The starting design is a nanobody modelled against the mannose-1-phosphate guanyltransferase C-terminal domain-containing protein of Phaseolus angularis, or possibly one domain of that protein.

Target sequence: MFSLLSRLRGFNYGWVKGEIVLGAIGPGCIIEQGVRLKSCTVMRGVRVKWHACISSSIIGWHSTVGQWARVDNMTILGEDVHVCDEIYSNGGVVLPHKEIKSNILKPEIVM

Starting nanobody: QVQLQESGGGLVQPGGSLRLSCTASESVDYLVAMGWYRQISGKERELVARIITVLDYIDYSDSVKGRFTITRDNTKNTVYLQMNSLKRGDTAVYYCNARLFVRGRRESIWGQGTQVTVSS

Predicted complex (target, then binder):
């Protein structure tokens, strides 16, 4: 069982009027304060650290998205991927068990 | 250039079944996702089912869950869509799509479309 807002006090969407964009959030996720999720799938056991923004992307099981990170444009994270703080991913396809320490400025595969 | 070869489709009565197949014509650097979209007359193209290879994850639209099953042939670049319990509302042109990398660039390749008609 999971709920979009049940885990974090003060979790805020930057809602545009008439648009509430709820992603699928798997069980056991930790969604910290200030996070925005739009049109994304966050699989079980993921931690999204505070003020991270995720849109139009899929976050694989047990991954971590760092503070102030931005994950956009059909980014797909494999299992157990670590996106460091303040990283931007523009369409990255990241194989499992990788740590992303540098921005992905355009769609690419991280193997 | 990569091309998608589609087969299957046709006319079927409500409650019937059809199986679509789609094969990529050649090897690619990396296959990211492969699956099916459909365009119901008068509507925009919508996702039906796709396989996300990095996660071995299957993404179904709510409208087909429990009725449609997508599978991949691990020995080929082929996906199949088994469509059971078909309804008149499933009538559409079904398009295979493959998202892949070729020479470091993300590409989206579409098939030509396969008509599925559910009518008594």
């Amino acid at each position: 069982m999971f709920s979009l807002l049940s885990r974090l006090r003060g979790f805020n969407y930057g809602w545009v009027k008439g648009e509430i964009v709820l992603g699928a959030i798997g069980p056991g996720c930790i969604i910290e304060q200030g996070v925005r999720l739009k049109s994304c799938t966050v699989m079980r056991g993921v931690r999204v650290k505070w003020h991270a923004c995720i849109s139009s992307s899929i976050i694989g099981w047990h991954s971590t998205v760092g503070q102030w990170a931005r994950v956009d444009n059909m980014t797909i994270l494999g299992e157990d991927v670590h996106v460091c703080d303040e990283i931007y991913s523009n369409g990255g396809v990241v194989l499992p068990h990788k740590e992303i320490k540098s921005n992905i400025l355009k769609p690419e595969i991280v193997m | 250039q990569v091309q998608l070869q589609e087969s299957g489709g046709g006319l079927v009565q409500p409650g019937g079944s059809l199986r679509l197949s789609c094969t990529a014509s050649e090897s690619v650097d990396y296959l990211v996702a492969m699956g099916w979209y459909r365009q119901i007359s008068g509507k925009e193209r919508e996702l039906v089912a796709r396989i996300i290879t990095v996660l071995d994850y299957i993404d179904y639209s709510d409208s087909v869950k429990g009725r449609f099953t997508i599978t991949r042939d691990n020995t080929k670049n082929t996906v199949y869509l088994q469509m059971n319990s078909l309804k008149r509302g499933d009538t559409a042109v079904y398009y295979c799509n493959a998202r892949l990398f070729v020479r470091g660039r993300r590409e989206s390749i579409w098939g030509q479309g396969t008509q599925v008609t559910v009518s008594s």

Residues are numbered sequentially along each chain, not by an antibody scheme. In the nanobody's CDR1, Y30 rests on target I109 and V32 on target V93. In CDR2, I52 meets target I58 and I76, Y57 meets M43, and L55 nestles among M43, G60, W61, I76 and G78. In CDR3, R99 lies against target M74, F101 covers V93, P107, E108 and I109, and R106 touches P107 while hydrogen bonding to N73.

All structures and binding outcomes here are computed, not measured. Each step mutates the incumbent, the best design so far, and is compared with it. Mutations always refer to the nanobody.

## Step 1: A33E

A33, in CDR1, has no lasting contact with the target. What does the negative charge of A33E do?

The variant is predicted to bind better and becomes the incumbent, carrying E33 forward. E33 makes no steady contact either, although R106 now reaches target M74. The contacts do not clearly explain the gain.

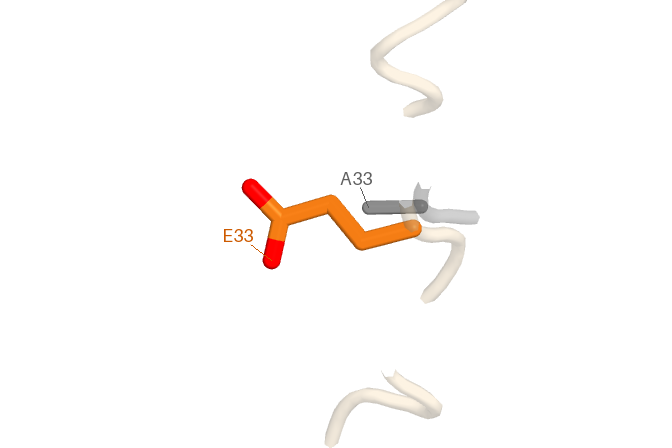
A33E, with no target residue near enough to draw; in the close-ups, old side chains are gray, new ones orange and target residues blue. Only one of the repeated predictions is pictured each time, with dashes for its possible hydrogen bonds; only those that persist from model to model count as bonds in the text.

## Step 2: V54P

In the incumbent, V54 of CDR2 leans on target I76. How does V54P fare?

Predicted binding is much weaker, and the variant cannot be placed reliably on the target. Proline restricts the backbone and removes an amide hydrogen, so it may distort the loop that also presents L55.

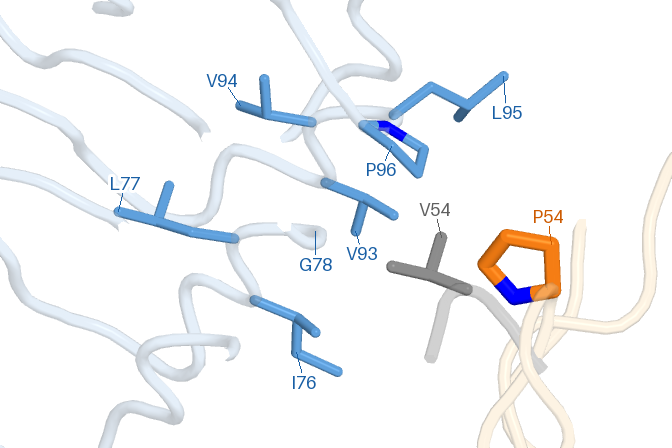
V54P overlaid on the incumbent's pose, near target I76, V93 and L95.

## Step 3: R50N, I52L, Y57R

R50 grazes target I58, I52 touches I76, and Y57 lies against M43 and W61. What follows when CDR2 takes R50N, I52L and Y57R together?

This is a much poorer predicted binder, with no dependable pose. A charged arginine may suit the greasy M43 and W61 patch badly, and leucine's different branching may fit I76 less well, but the effects cannot be separated.

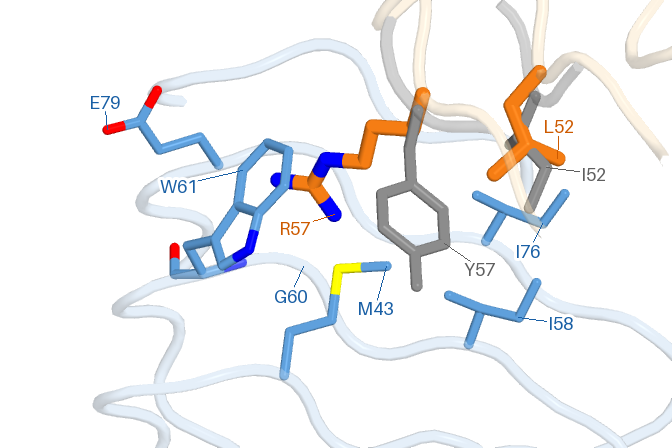
Y57R and I52L overlaid on the incumbent's pose, near target M43, W61 and I76.

## Step 4: R50L, L55S, R106Q

R50 is at the fringe of target I58, L55 sits among M43, G60, W61 and G78, and R106 hydrogen bonds to N73 and touches M74 and P107. What comes of R50L, L55S and R106Q?

The variant is predicted to bind far worse, and it adopts a different pose. S55 hydrogen bonds to target D72, Q106 bonds to the backbone of E86, and L50 brushes R70. Losing leucine's nonpolar bulk at 55 may release the original site, though the other mutations could contribute.

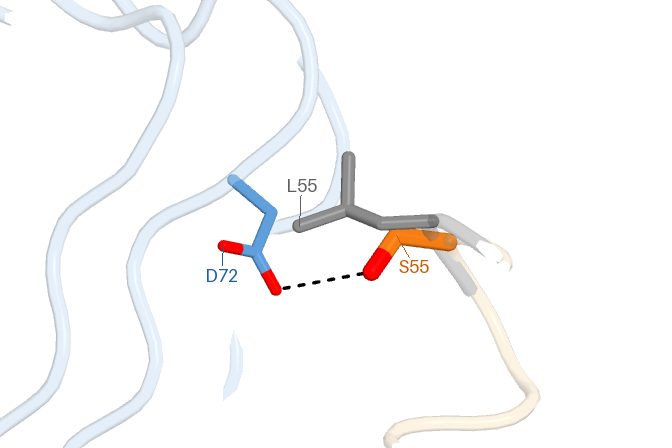
L55S beside target D72, with the old binder laid onto the new pose.

## Step 5: Y30T

The ring of Y30 spans target I109 and M111. What is the effect of Y30T?

It is predicted to be strongly deleterious. T30 only skims I109 and loses M111, while L55 trades target G60 for I76. Threonine is probably too short to cover this hydrophobic surface.

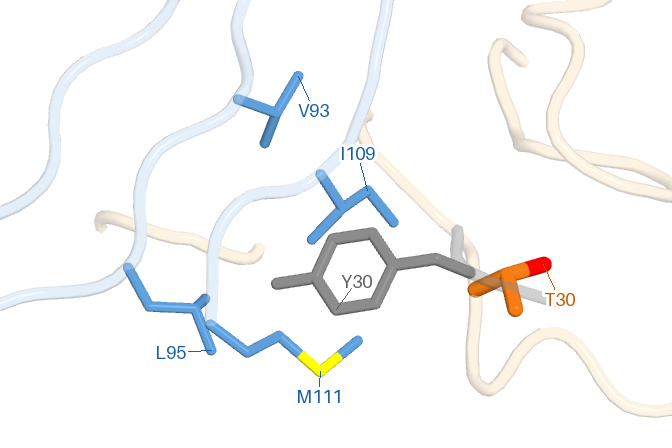
Y30T beside target V93, L95, I109 and M111.

## Step 6: Y30N

Y30N puts an amide in place of the ring that meets target I109 and M111. How does it compare with the incumbent?

The variant is expected to be a much weaker binder, and its placement is uncertain. A small polar amide likely offers little to these nonpolar side chains.

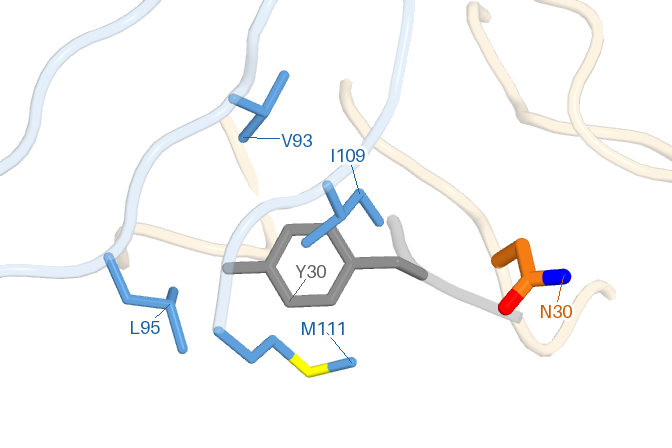
Y30N near target L95, I109 and M111.

## Step 7: V32Y, R50L, Y57L

V32 touches target V93, R50 grazes I58, and Y57 contacts M43 and W61. Where do V32Y, R50L and Y57L leave the design?

The set is predicted to be about neutral, so the incumbent stays. Y32 reaches both target I76 and V93, L57 keeps only M43, and L50 has no steady partner. L55 also loses M43, and R99 loses M74. Gains and losses may roughly cancel.

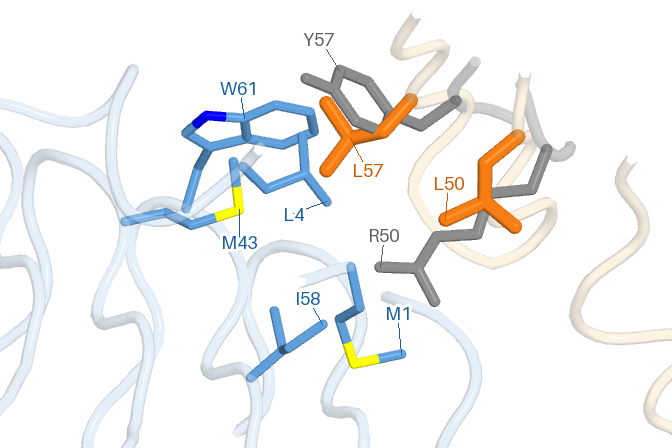
Y57L and R50L near target M43, I58 and W61.

## Step 8: V54R, L55V, Y57D

V54 meets target I76, L55 fits among M43, G60, W61 and G78, and Y57 adjoins M43 and W61. What do V54R, L55V and Y57D do together?

Predicted binding is far weaker, and no trustworthy pose emerges. Bringing charges to a largely nonpolar surface while shortening residue 55 could be costly, but no one mutation can be blamed.

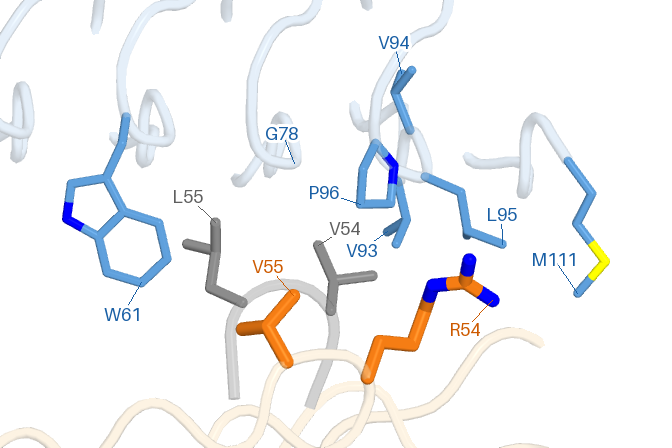
L55V and V54R overlaid on the incumbent's pose, near target W61, G78 and L95.

## Step 9: Y30H

Y30H offers target I109 and M111 an imidazole ring instead of tyrosine's phenol. What is the result?

The variant is predicted to bind worse, though by less than with threonine or asparagine. H30 keeps both partners, and L55 adds target I76. A ring seems to preserve part of the fit, but this smaller, more polar one probably covers the patch less well.

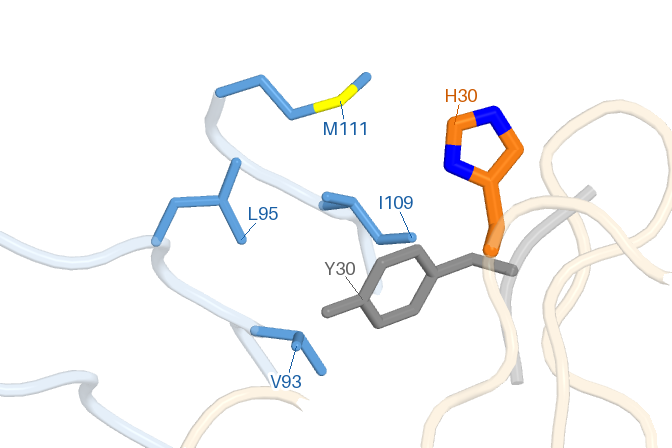
Y30H beside target V93, I109 and M111.

## Step 10: V32Y

V32 rests against target V93. What does V32Y do on its own?

Alone, it gives a much poorer predicted binder with no reliable placement. The same tyrosine was accommodated in step 7, so its effect seems to depend on R50L, Y57L or both. The contacts do not show why.

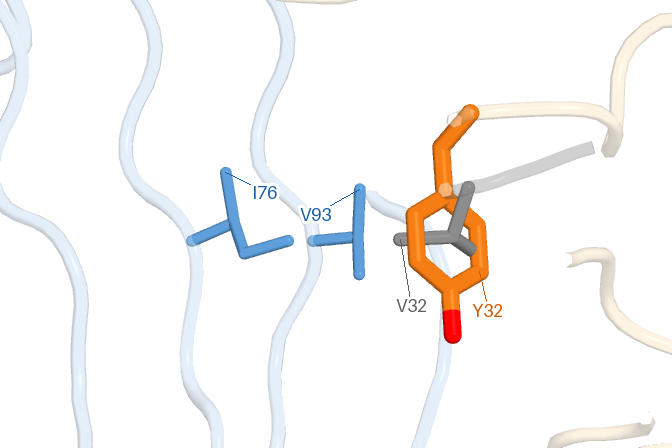
V32Y near target I76 and V93.

## Step 11: Y30S

Y30S retains a hydroxyl but removes the ring that lies on target I109 and M111. How does the design respond?

It is expected to be a far weaker binder. S30 holds no lasting contact with the target. With threonine and asparagine, this suggests that position 30 needs a broad side chain and that a polar group is no substitute.

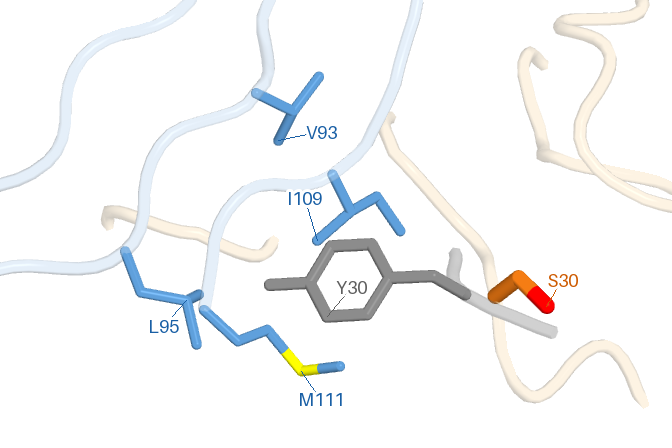
Y30S near target L95, I109 and M111.

## Step 12: Y30F, R50V, V54T

Y30 covers target I109 and M111, R50 brushes I58, and V54 touches I76. What happens with Y30F, R50V and V54T?

The combination is predicted to be highly deleterious, and the pose is unresolved. Phenylalanine keeps the ring, so suspicion may fall on threonine's hydroxyl beside target I76 or on V50, but none is tested alone.

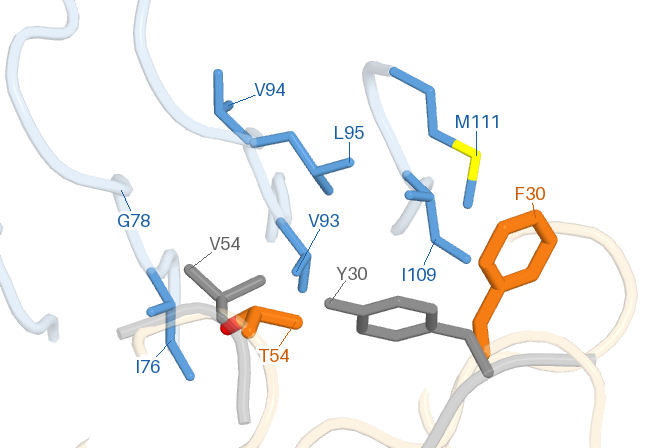
V54T and Y30F overlaid on the incumbent's pose, near target I76, L95, I109 and M111.

## Step 13: Y30M, I52G, R106Y

Y30 contacts target I109 and M111, I52 contacts I76, and R106 bonds to N73 beside M74 and P107. How do Y30M, I52G and R106Y fare?

The variant is predicted to bind much worse and finds no convincing position. It gives up the ring at 30, the whole side chain at 52 and arginine's hydrogen bond donors, any of which might matter.

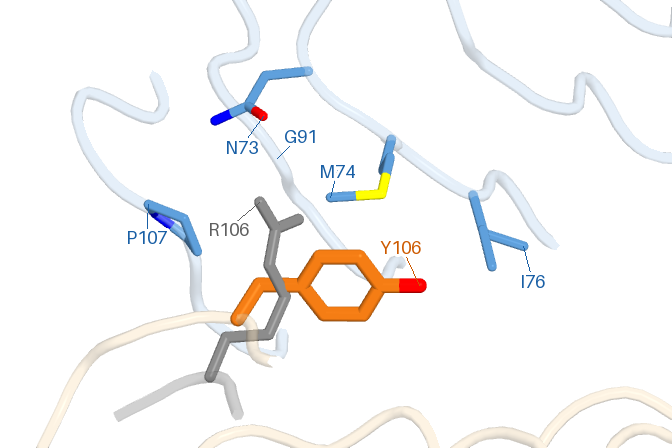
R106Y overlaid on the incumbent's pose, near target N73, M74 and P107.

## Step 14: I52M, V54I, Y57I

I52 and V54 both meet target I76, while Y57 meets M43 and W61. What is predicted for the all-hydrophobic set I52M, V54I and Y57I?

Predicted binding is much weaker, with no settled pose. Nonpolar character alone appears insufficient here, and the shapes flanking target I76 may matter as well.

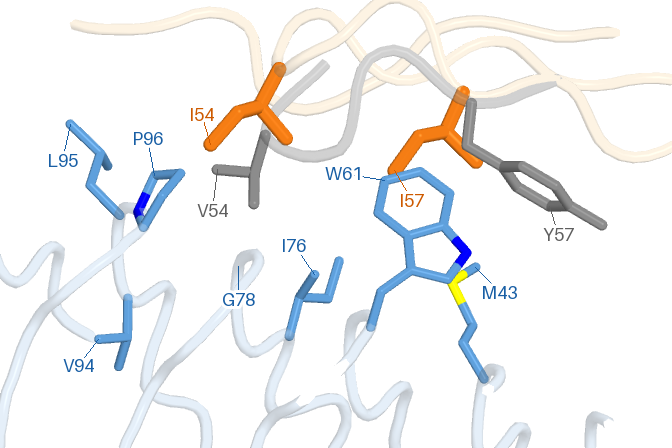
V54I and Y57I overlaid on the incumbent's pose, near target M43, W61 and I76.

## Step 15: Y30A, I52L, R106L

Y30 lies on target I109 and M111, I52 on I76, and R106 on M74 and P107, with hydrogen bonds to N73. What do Y30A, I52L and R106L bring?

They yield a far poorer predicted binder that cannot be positioned with confidence. Earlier results for small residues at 30 make alanine a plausible cause, so little can be concluded about either leucine.

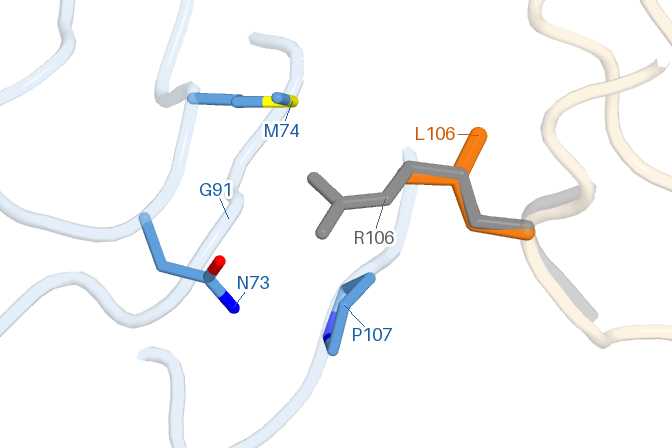
R106L near target N73, M74 and P107.

## Step 16: I52V, L55V, F101Y

I52 touches target I76, L55 sits among M43, G60, W61 and G78, and F101 covers V93, P107, E108 and I109. How do the conservative mutations I52V, L55V and F101Y add up?

The variant is expected to be a much weaker binder, and its pose is in doubt. The shorter valines may leave gaps beneath CDR2, although tyrosine's added hydroxyl could also interfere.

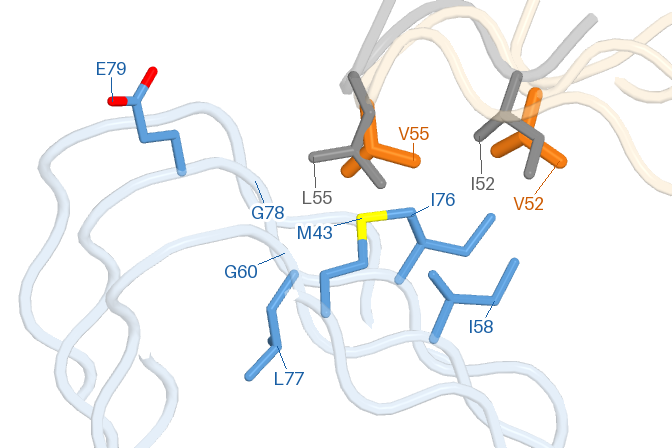
L55V and I52V near target M43, G60, I76 and G78.

## Step 17: R50N, Y57H, R106M

R50 skims target I58, Y57 contacts M43 and W61, and R106 hydrogen bonds to N73 while touching M74 and P107. What is the outcome of R50N, Y57H and R106M?

Predicted binding is stronger, and all three mutations pass into the new incumbent. The pose shifts. M106 lies along target V93, P107 and E108, H57 keeps M43, and N50 has no steady partner. L55 gains target I76 and R99 hydrogen bonds to the backbone of M74, while F101 gives up V93 and P107.

Flexible, nonpolar methionine may suit the surface that F101 vacates. Removing two arginines may also ease repulsion near target R7. No mutation can be credited individually.

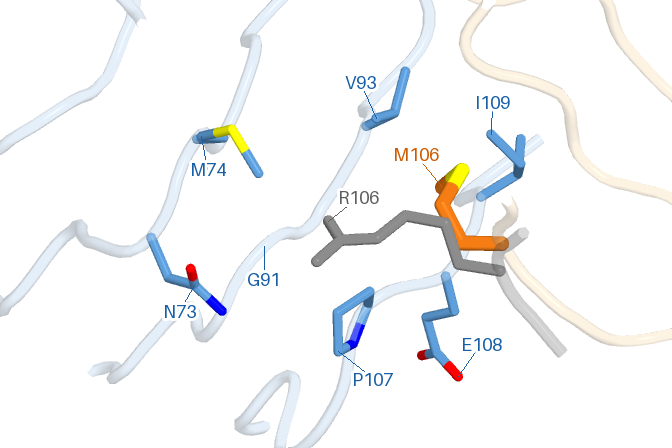
R106M near target N73, V93, P107 and E108.

## Step 18: E33L, L55T, F101L

In the new incumbent, E33 forms a salt bridge with target R7, L55 contacts M43, G60, W61, I76 and G78, and F101 touches I109. What follows from E33L, L55T and F101L?

The variant is predicted to bind far worse, without a credible pose. Leucine cannot pair with R7's charge, threonine is smaller and more polar than L55, and the ring at 101 is gone. Each is a possible cause.

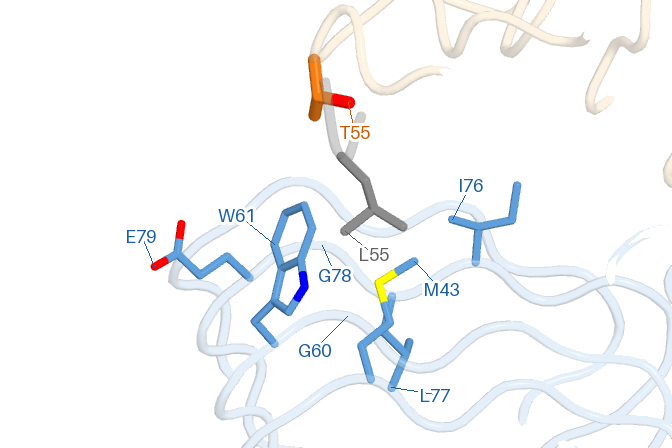
L55T overlaid on the incumbent's pose, near target M43, W61, I76 and G78.

## Step 19: Y30F, D59W, R99Y

Y30 now covers target L95, I109 and M111, and D59 has no steady contact. R99 bonds to the backbone of target M74 but lies near the like-charged R7. What do Y30F, D59W and R99Y achieve?

This is a poorer predicted binder, so the incumbent stays. F30 keeps tyrosine's partners, W59 finds none, and Y99 rests on target M74 without the hydrogen bond. I52 loses target I76, L55 loses G60, and M106 loses V93. These losses may outweigh any relief of charge repulsion.

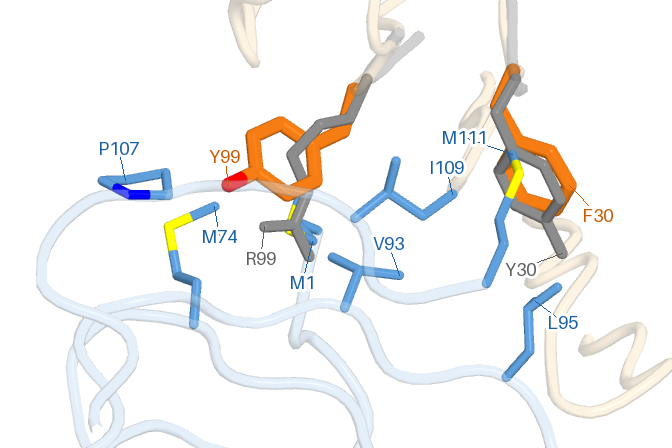
Y30F and R99Y near target M74, L95, I109 and M111.

## What the predictions favor

The best design comes from step 17 and carries A33E, R50N, Y57H and R106M. It is predicted to bind far better than the start, though its modelled interface is only moderately confident.

Final nanobody: QVQLQESGGGLVQPGGSLRLSCTASESVDYLVEMGWYRQISGKERELVANIITVLDHIDYSDSVKGRFTITRDNTKNTVYLQMNSLKRGDTAVYYCNARLFVRGRMESIWGQGTQVTVSS

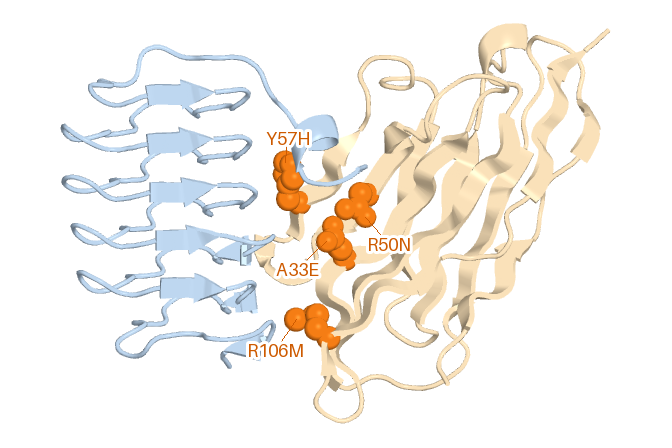
The final complex, with the target pale blue, the nanobody pale orange and side chains that differ from the start as orange spheres.

The predictions favor close nonpolar contact with the target's strands and neighbouring loops. The clearest preference is a large aromatic ring at nanobody position 30, over target L95, I109 and M111. Histidine is a partial substitute, and small polar residues are best avoided.

In CDR2, they favor keeping I52 and V54 against target I76, and L55 among M43, G60, W61, I76 and G78. Every variant altering one of these positions is a much poorer predicted binder, although only V54P is tested alone. Position 57, beside target M43, accepts histidine or leucine in some combinations, while charged residues there appear only in much weaker predicted binders.

Around this core, the favored design has valine at 32 on target V93, F101 on I109, methionine at 106 along V93, P107 and E108, and framework R45 and W110 against F2. Glutamate at 33 pairs with target R7, and R99 bonds to the backbone of M74. Position 50 need not touch the target. The predictions argue against proline at 54, a shorter residue at 55, and tyrosine at 32 without accompanying changes.